The target is a DUF503 domain-containing protein from the FCB group of bacteria. Its site combines an acid-rich helical face with neighbouring strands that carry several hydrophobic side chains.

Target sequence: MVVLVGEIQLHLPESSSLKDKRQVIKSLKERIGSRFNVSVAEVDFNELWQRSTVGIAVVSSAMDHAEEVMSKVVDFVERDGRAQVLDVIVEDR

The binder is a nanobody, starting from: QLQLVESGGGLVQAGGSMRLSCAASRNIAWAIMGWHRQAPGKQRELVAKIRLASSDYADSVKGRFTISRDNTKNTVYLQMNSLKVEDTAVYYCAAFDLLRKEDYWGQGTQVTVSS

A model of the two together, with the target as the first chain:
């Protein structure tokens, strides 16, 4: 069993309120959860208007597969375009 | 594991332009991707690197070279403008996987700049 965890650090340049940020993050979490077999949550900067860290956990039988899924999640967030990916920090567990 | 294949090299006159491509066998979103070069009789040197939204360049190529990536094609590009004879080298694509702490290298592509 392999568990890969990732923290996707985001900047939301178009957000002008905490409500605006939370609407985007809620939408991203829902779309990630529906498209990928992962656990997803906002894990840092919950109170900032233009920052968020989204945590992702992937469970798989193979590390190569977990890495592929994690990379696809990051790519999905980048293509969505409402949030800019500043950094991705990954760790196996 | 990860395979990198360079293309786009060849012969070009000084002052000209050339674009190198590096096709990766898969996308590693947290990898540092880059270009290195080795001129005859010289040590291999970093030319440019890119990670997420951040890029960095050797001083000798700043303003002339641009690194970019297209995640939909798993490809990294090096746009080389205002080429000089001293840019003549074998150019290697490289990737560093920050999770696995592993380097991956391509076979290299020759760039020759004639006066």
């Amino acid at each position: 069993m392999v568990v890969l965890v990732g923290e996707i650090q985001l900047h939301l340049p178009e957000s002008s309120s905490l409500k605006d940020k939370r609407q985007v993050i809620k939408s991203l979490k829902e779309r990630i959860g529906s498209r990928f077999n992962v656990s997803v949550a906002e894990v840092d900067f919950n109170e900032l208007w233009q920052r968020s860290t989204v945590g992702i956990a992937v469970v798989s039988s193979a590390m190569d597969h977990a890495e592929e899924v994690m990379s696809k999640v990051v790519d999905f967030v980048e293509r969505d375009g409402r949030a800019q990916v500043l950094d991705v920090i990954v760790e196996d567990r | 594991q990860l395979q990198l294949v360079e293309s786009g090299g060849g012969l070009v006159q000084a002052g000209g332009s050339m674009r190198l491509s590096c096709a990766a066998s898969r996308n590693i979103a947290w990898a540092i991707m880059g270009w290195h070069r080795q001129a005859p009789g010289k040590q291999r040197e970093l030319v440019a690197k890119i990670r997420l939204a951040s890029s960095d360049y050797a001083d000798s190529v700043k303003g002339r070279f641009t690194i970019s990536r297209d995640n939909t094609k798993n490809t990294v590009y090096l746009q080389m403008n205002s080429l000089k004879v001293e840019d003549t080298a074998v150019y290697y694509c490289a990737a560093f996987d920050l999770l696995r702490k592993e380097d991956y290298w391509g076979q290299g592509t020759q760039v020759t700049v004639s006066s």

Structures and changes in binding all come from computer prediction rather than experiment. Numbering is sequential along each chain. Each step mutates the reference, meaning the best nanobody so far, and is compared with it.

What happens in CDR1 with R to E at position 26 and A to T at position 29?

Prediction: The modelled interaction gets much weaker, with no reliable pose. R26 pairs with the target's E67, which glutamate would probably repel, while threonine may crowd the spot where A29 meets target S71 and V74.

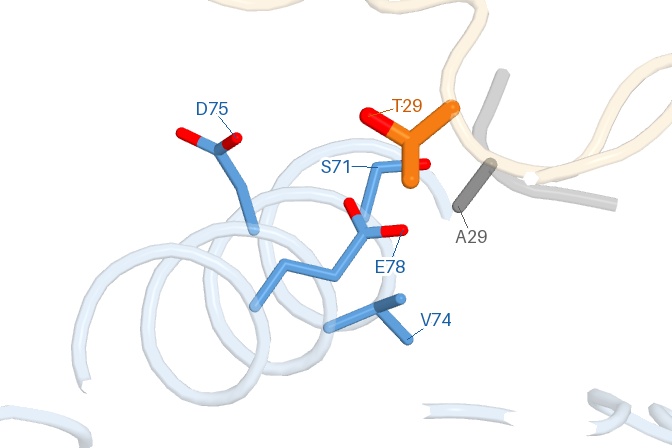
A to T at position 29, overlaid on the reference pose, with the old side chain gray, the new orange, and target residues including S71 and V74 blue. Throughout, dashed lines are the polar contacts of just the one model drawn; the text counts only contacts that most of the models share.

What does R to K at position 51, in CDR2, do?

Prediction: It is predicted to strengthen binding and joins the reference. Lysine keeps the salt bridge to target D87 but here lacks arginine's hydrogen bond to the V88 backbone. These contacts do not explain the gain.

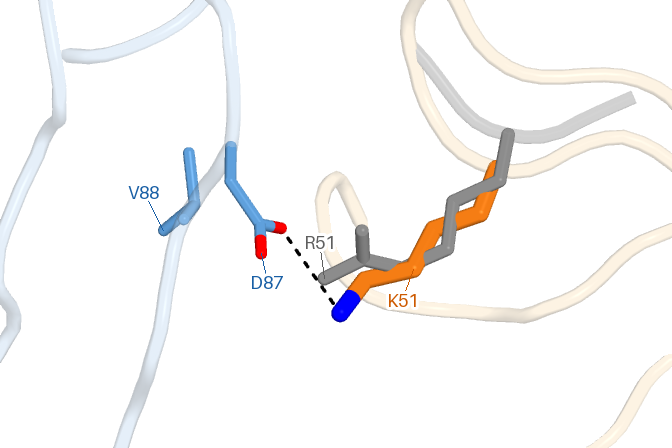
R to K at position 51, beside target D87 and V88.

How about L to G at position 99 and R to D at position 100, in CDR3?

Prediction: The variant is predicted to bind far worse and cannot be placed confidently. Glycine removes a side chain lying against target L4, E67, V90 and E91. Aspartate reverses the charge that pairs with target D64 and E67. Either could be costly.

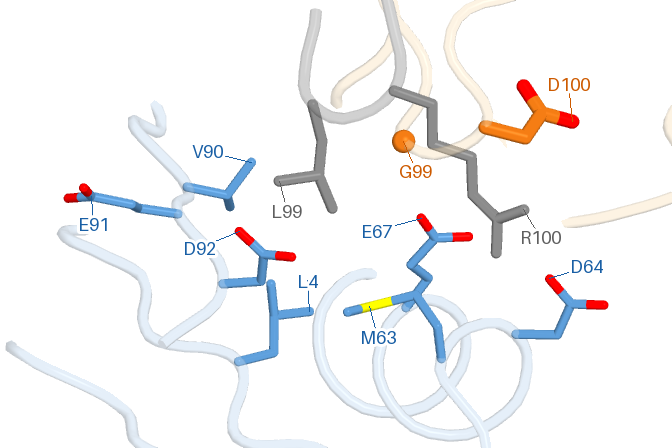
G99 and D100 overlaid near target L4, D64, E67 and V90.

What follows from W to L at position 30, A to T at position 53 and R to Y at position 100?

Prediction: Together they are predicted to weaken binding greatly, leaving the pose uncertain. Leucine probably cannot cover target E67, M70 and V90 as W30 does, and tyrosine cannot form R100's salt bridges. A53 only grazes target V85.

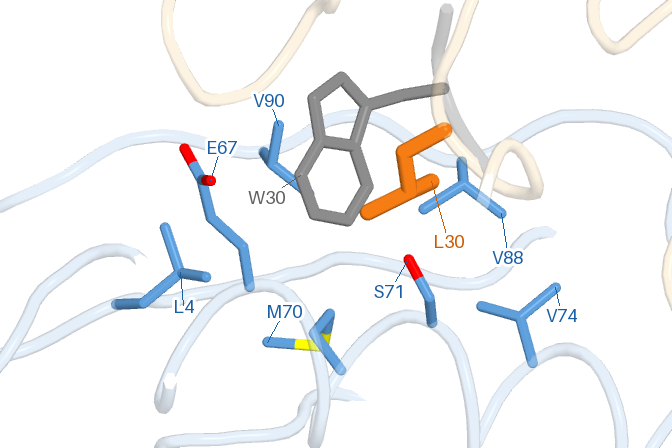
W to L at position 30, overlaid near target E67, M70 and V90.

How does L to Y at position 52 fare?

Prediction: The modelled interaction gets weaker. Tyrosine keeps leucine's contacts with target V85, D87 and V88 and adds V74, but CDR1 rearranges. R26 loses its salt bridge, and N27 and A29 lose their backbone hydrogen bonds to target S71. New contacts from N27 and W30 to the helix apparently fail to compensate.

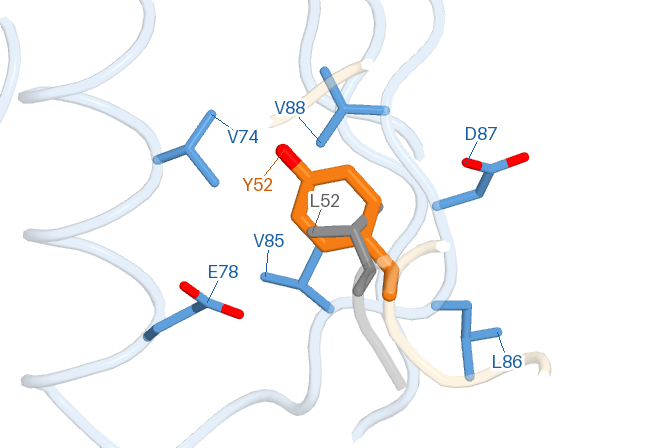
L to Y at position 52, beside target V74, V85, D87 and V88.

What about I to L at position 28, L to H at position 52 and R to F at position 100?

Prediction: This nanobody is predicted to bind far more weakly, with no dependable pose. I28 only brushes target S71. Likelier causes are polar histidine against the target's strand valines and the lost charge at position 100.

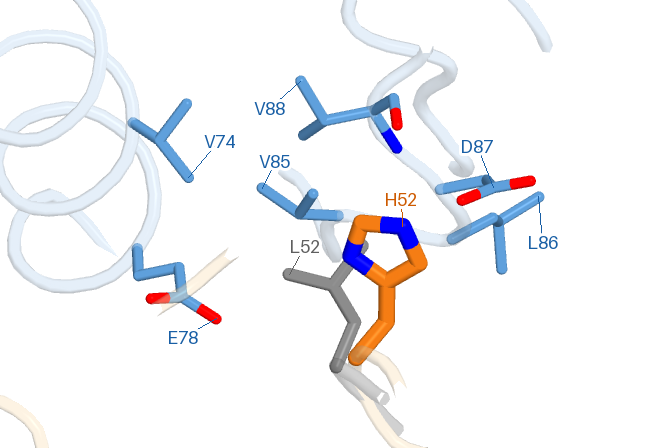
L to H at position 52, overlaid near target V85, D87 and V88.

What comes of N to G at position 27 and I to V at position 28?

Prediction: The pair is predicted to weaken binding. N27 hydrogen-bonds to target D75 and, through its backbone, to S71, whereas glycine merely skims S71. Position 28 stays peripheral, so the missing bonds may matter more.

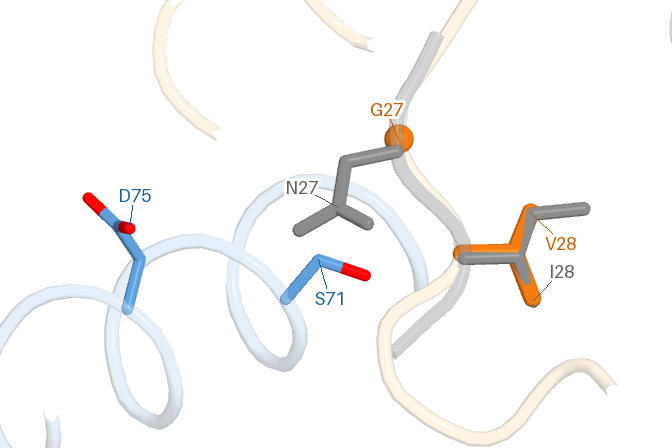
The mutations to G27 and V28, beside target S71 and D75.

How do N to E at position 27, L to F at position 99 and R to K at position 100 combine?

Prediction: The modelled interaction gets much weaker, and its geometry is unclear. Glutamate may repel target D75, phenylalanine may be too bulky for L99's niche, and lysine may not span target D64 and E67 as arginine does.

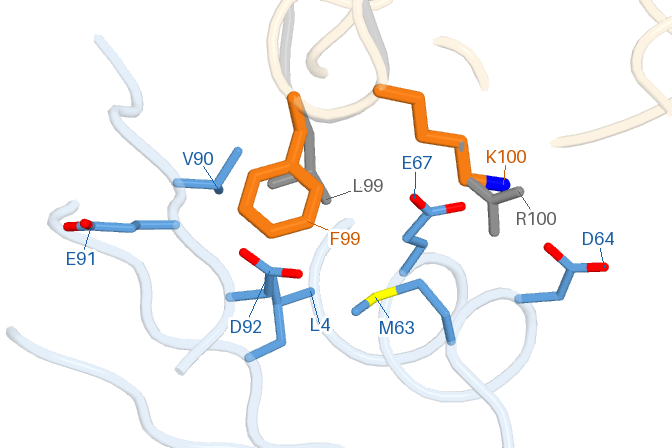
F99 and K100 overlaid near target L4, D64, E67 and V90.

What does D to E at position 97, in CDR3, do?

Prediction: It is predicted to weaken binding sharply. D97 sits near the like-charged target E67, while glutamate makes no lasting target contact. W30 gains helix contacts, but R26's salt bridge and the backbone bonds from N27 and A29 to target S71 disappear. The longer side chain may disturb CDR1.

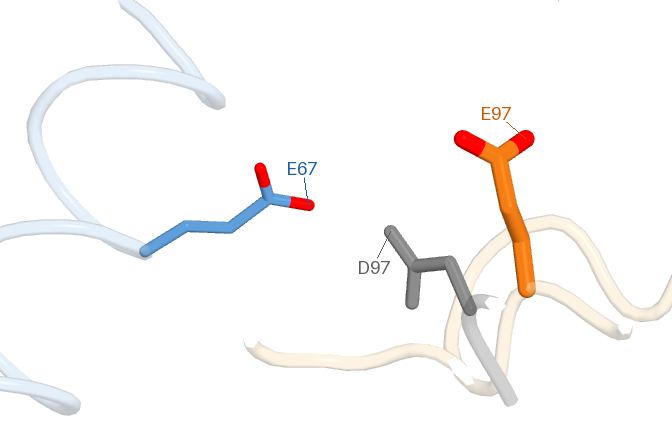
D to E at position 97, with target E67.

What happens with R to K at position 26 and I to L at position 28?

Prediction: The variant is predicted to bind more tightly and becomes the reference. The salt bridge to target E67 gives way to light contact with D64 and E67, and L28 brushes E67 as well as S71. The gain has no clear explanation, but that bridge appears dispensable.

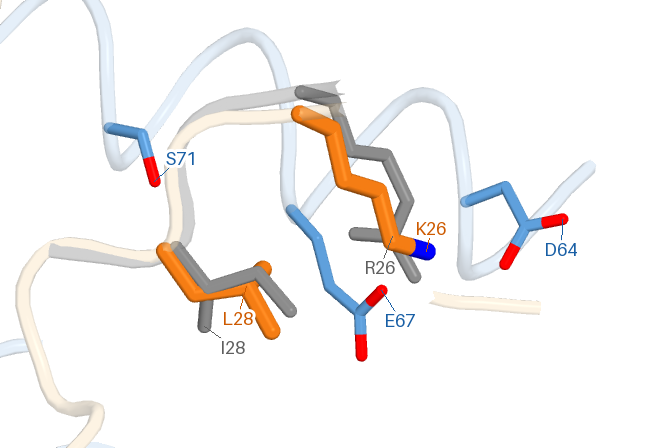
The mutations to K26 and L28, near target D64, E67 and S71.

How about N to L at position 27, L to I at position 28 and W to S at position 30?

Prediction: This design is predicted to bind far worse and finds no convincing pose. Small, polar serine is unlikely to replace tryptophan's broad packing on target M70 and V90, and N27's bond to target S71 is also at risk.

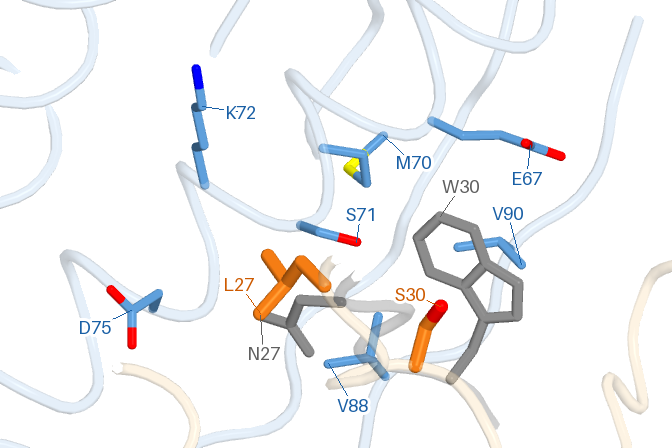
S30 and L27 overlaid near target M70, S71, D75 and V90.

And N to L at position 27 alone?

Prediction: The modelled interaction gets weaker, though less severely. The backbone bond to target S71 goes, leucine finds no stable partner, and A29 stops resting against S71. Asparagine may help hold the loop against the helix.

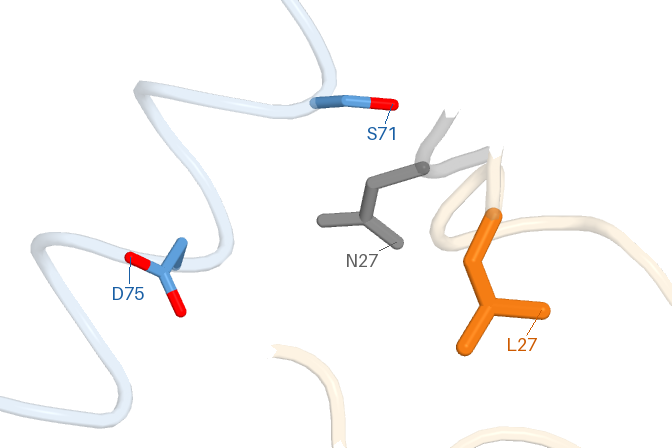
N to L at position 27, with target S71 and D75.

What follows from L to Y at position 99 and R to I at position 100?

Prediction: They are predicted to weaken binding greatly, and the placement is unreliable. Tyrosine may fit poorly beside target L4 and V90, and isoleucine offers no charge to D64 and E67.

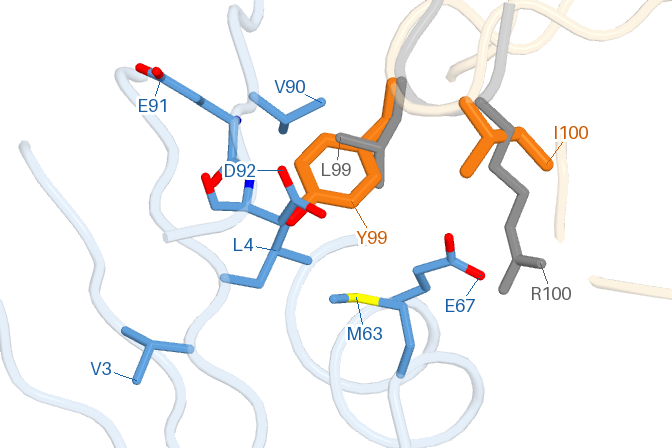
Y99 and I100 overlaid near target L4, E67 and V90.

What about N to R at position 27, W to L at position 30 and L to K at position 52?

Prediction: The variant is predicted to bind much more weakly, without a settled pose. It replaces a hydrogen-bonding partner of target S71, shrinks the side chain over M70 and puts a charge by V85 and V88. Any of these could contribute.

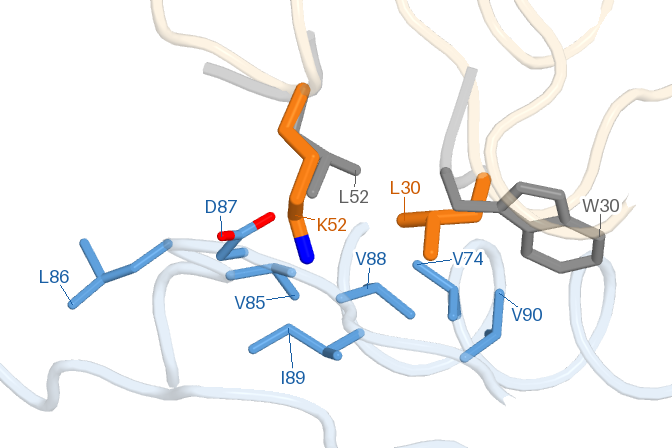
K52 and L30 overlaid near target V85, D87, V88 and V90.

How do W to L at position 30, L to I at position 52 and R to Y at position 100 fare?

Prediction: The modelled interaction gets far weaker, with the pose in doubt. Isoleucine keeps position 52 hydrophobic, so suspicion falls mainly on losing W30's ring and R100's salt bridges.

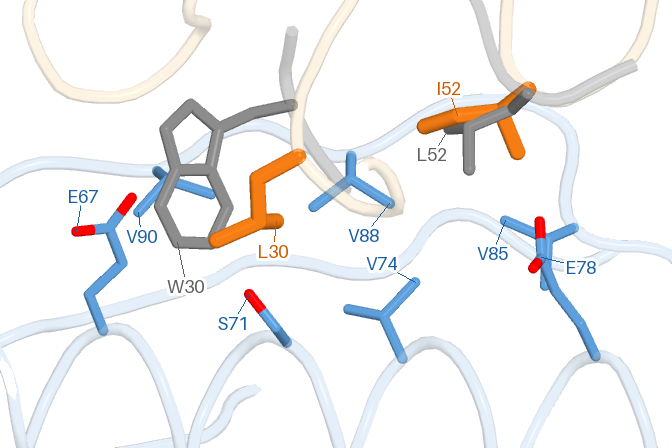
The mutations to L30 and I52, with target E67, V85, V88 and V90.

What comes of L to I at position 28, L to Y at position 52 and S to I at position 55?

Prediction: This nanobody is predicted to bind better and becomes the reference. Y52 adds target L86 to leucine's strand contacts, and A53 gains a backbone-to-backbone hydrogen bond with L86, plausibly securing CDR2 along the strand. Position 28 stays marginal, and neither residue at 55 holds a target contact. Tyrosine alone fares worse in the earlier step, so its value may depend on K26 or I55.

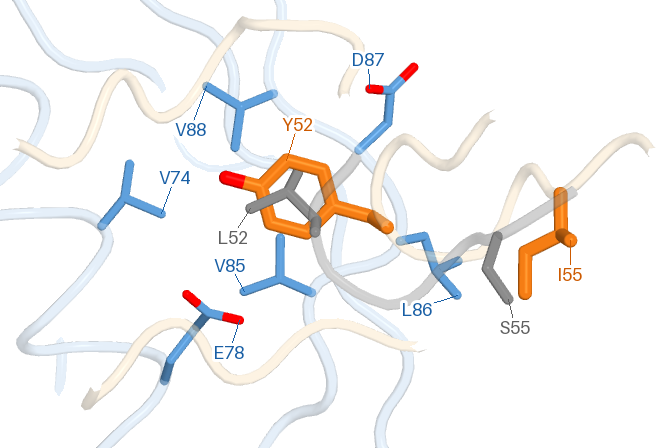
The mutations to Y52 and I55, with target V85, L86, D87 and V88.

What happens with Y to H at position 52, A to F at position 53 and R to K at position 100?

Prediction: The combination is predicted to bind far worse, with no trustworthy pose. Histidine may cover less of the strand, phenylalanine may crowd target L86, and lysine may pair less well with D64 and E67.

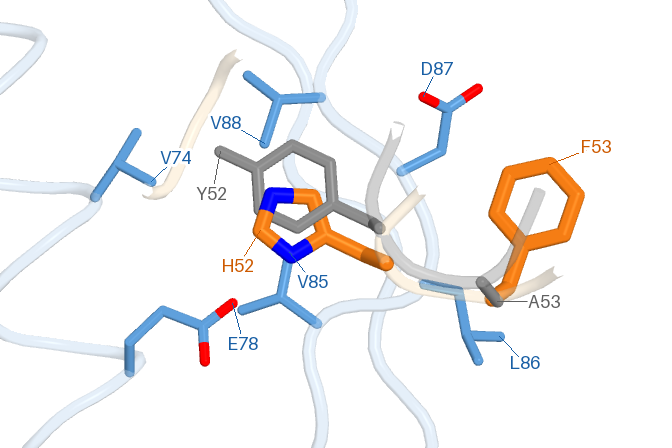
The mutations to H52 and F53, with target V85, L86, D87 and V88.

The best design carries K26, K51, Y52 and I55, and is predicted to bind far more tightly than the start, with a confidently modelled interface.

Its sequence: QLQLVESGGGLVQAGGSMRLSCAASKNIAWAIMGWHRQAPGKQRELVAKIKYASIDYADSVKGRFTISRDNTKNTVYLQMNSLKVEDTAVYYCAAFDLLRKEDYWGQGTQVTVSS

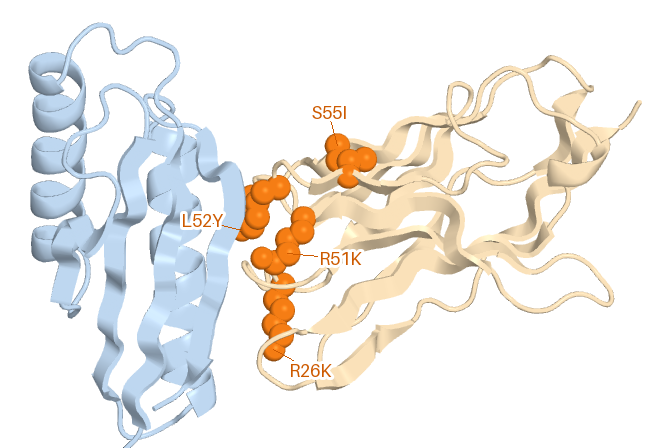
The final complex, with the target pale blue, the binder pale orange and side chains that differ from the start as orange spheres.

Along the target's helix, the predictions favor asparagine at binder position 27 and a small alanine at 29, both bonding to S71, with arginine at 100 facing D64 and E67. Framework N71 adds a hydrogen bond to target E78. Between helix and strands, they favor a broad tryptophan at 30 and leucine at 99. The case for positions 29, 30, 99 and 100 rests on contacts and combined mutations only.

Along the strand, they favor lysine at 51 for target D87, leucine or, in a suitable background, tyrosine at 52, and alanine at 53 against target L86. They argue against lengthening D97, replacing N27 with leucine, and combinations that strip hydrophobic packing, replace R100 or bring more negative charge to the acidic helix.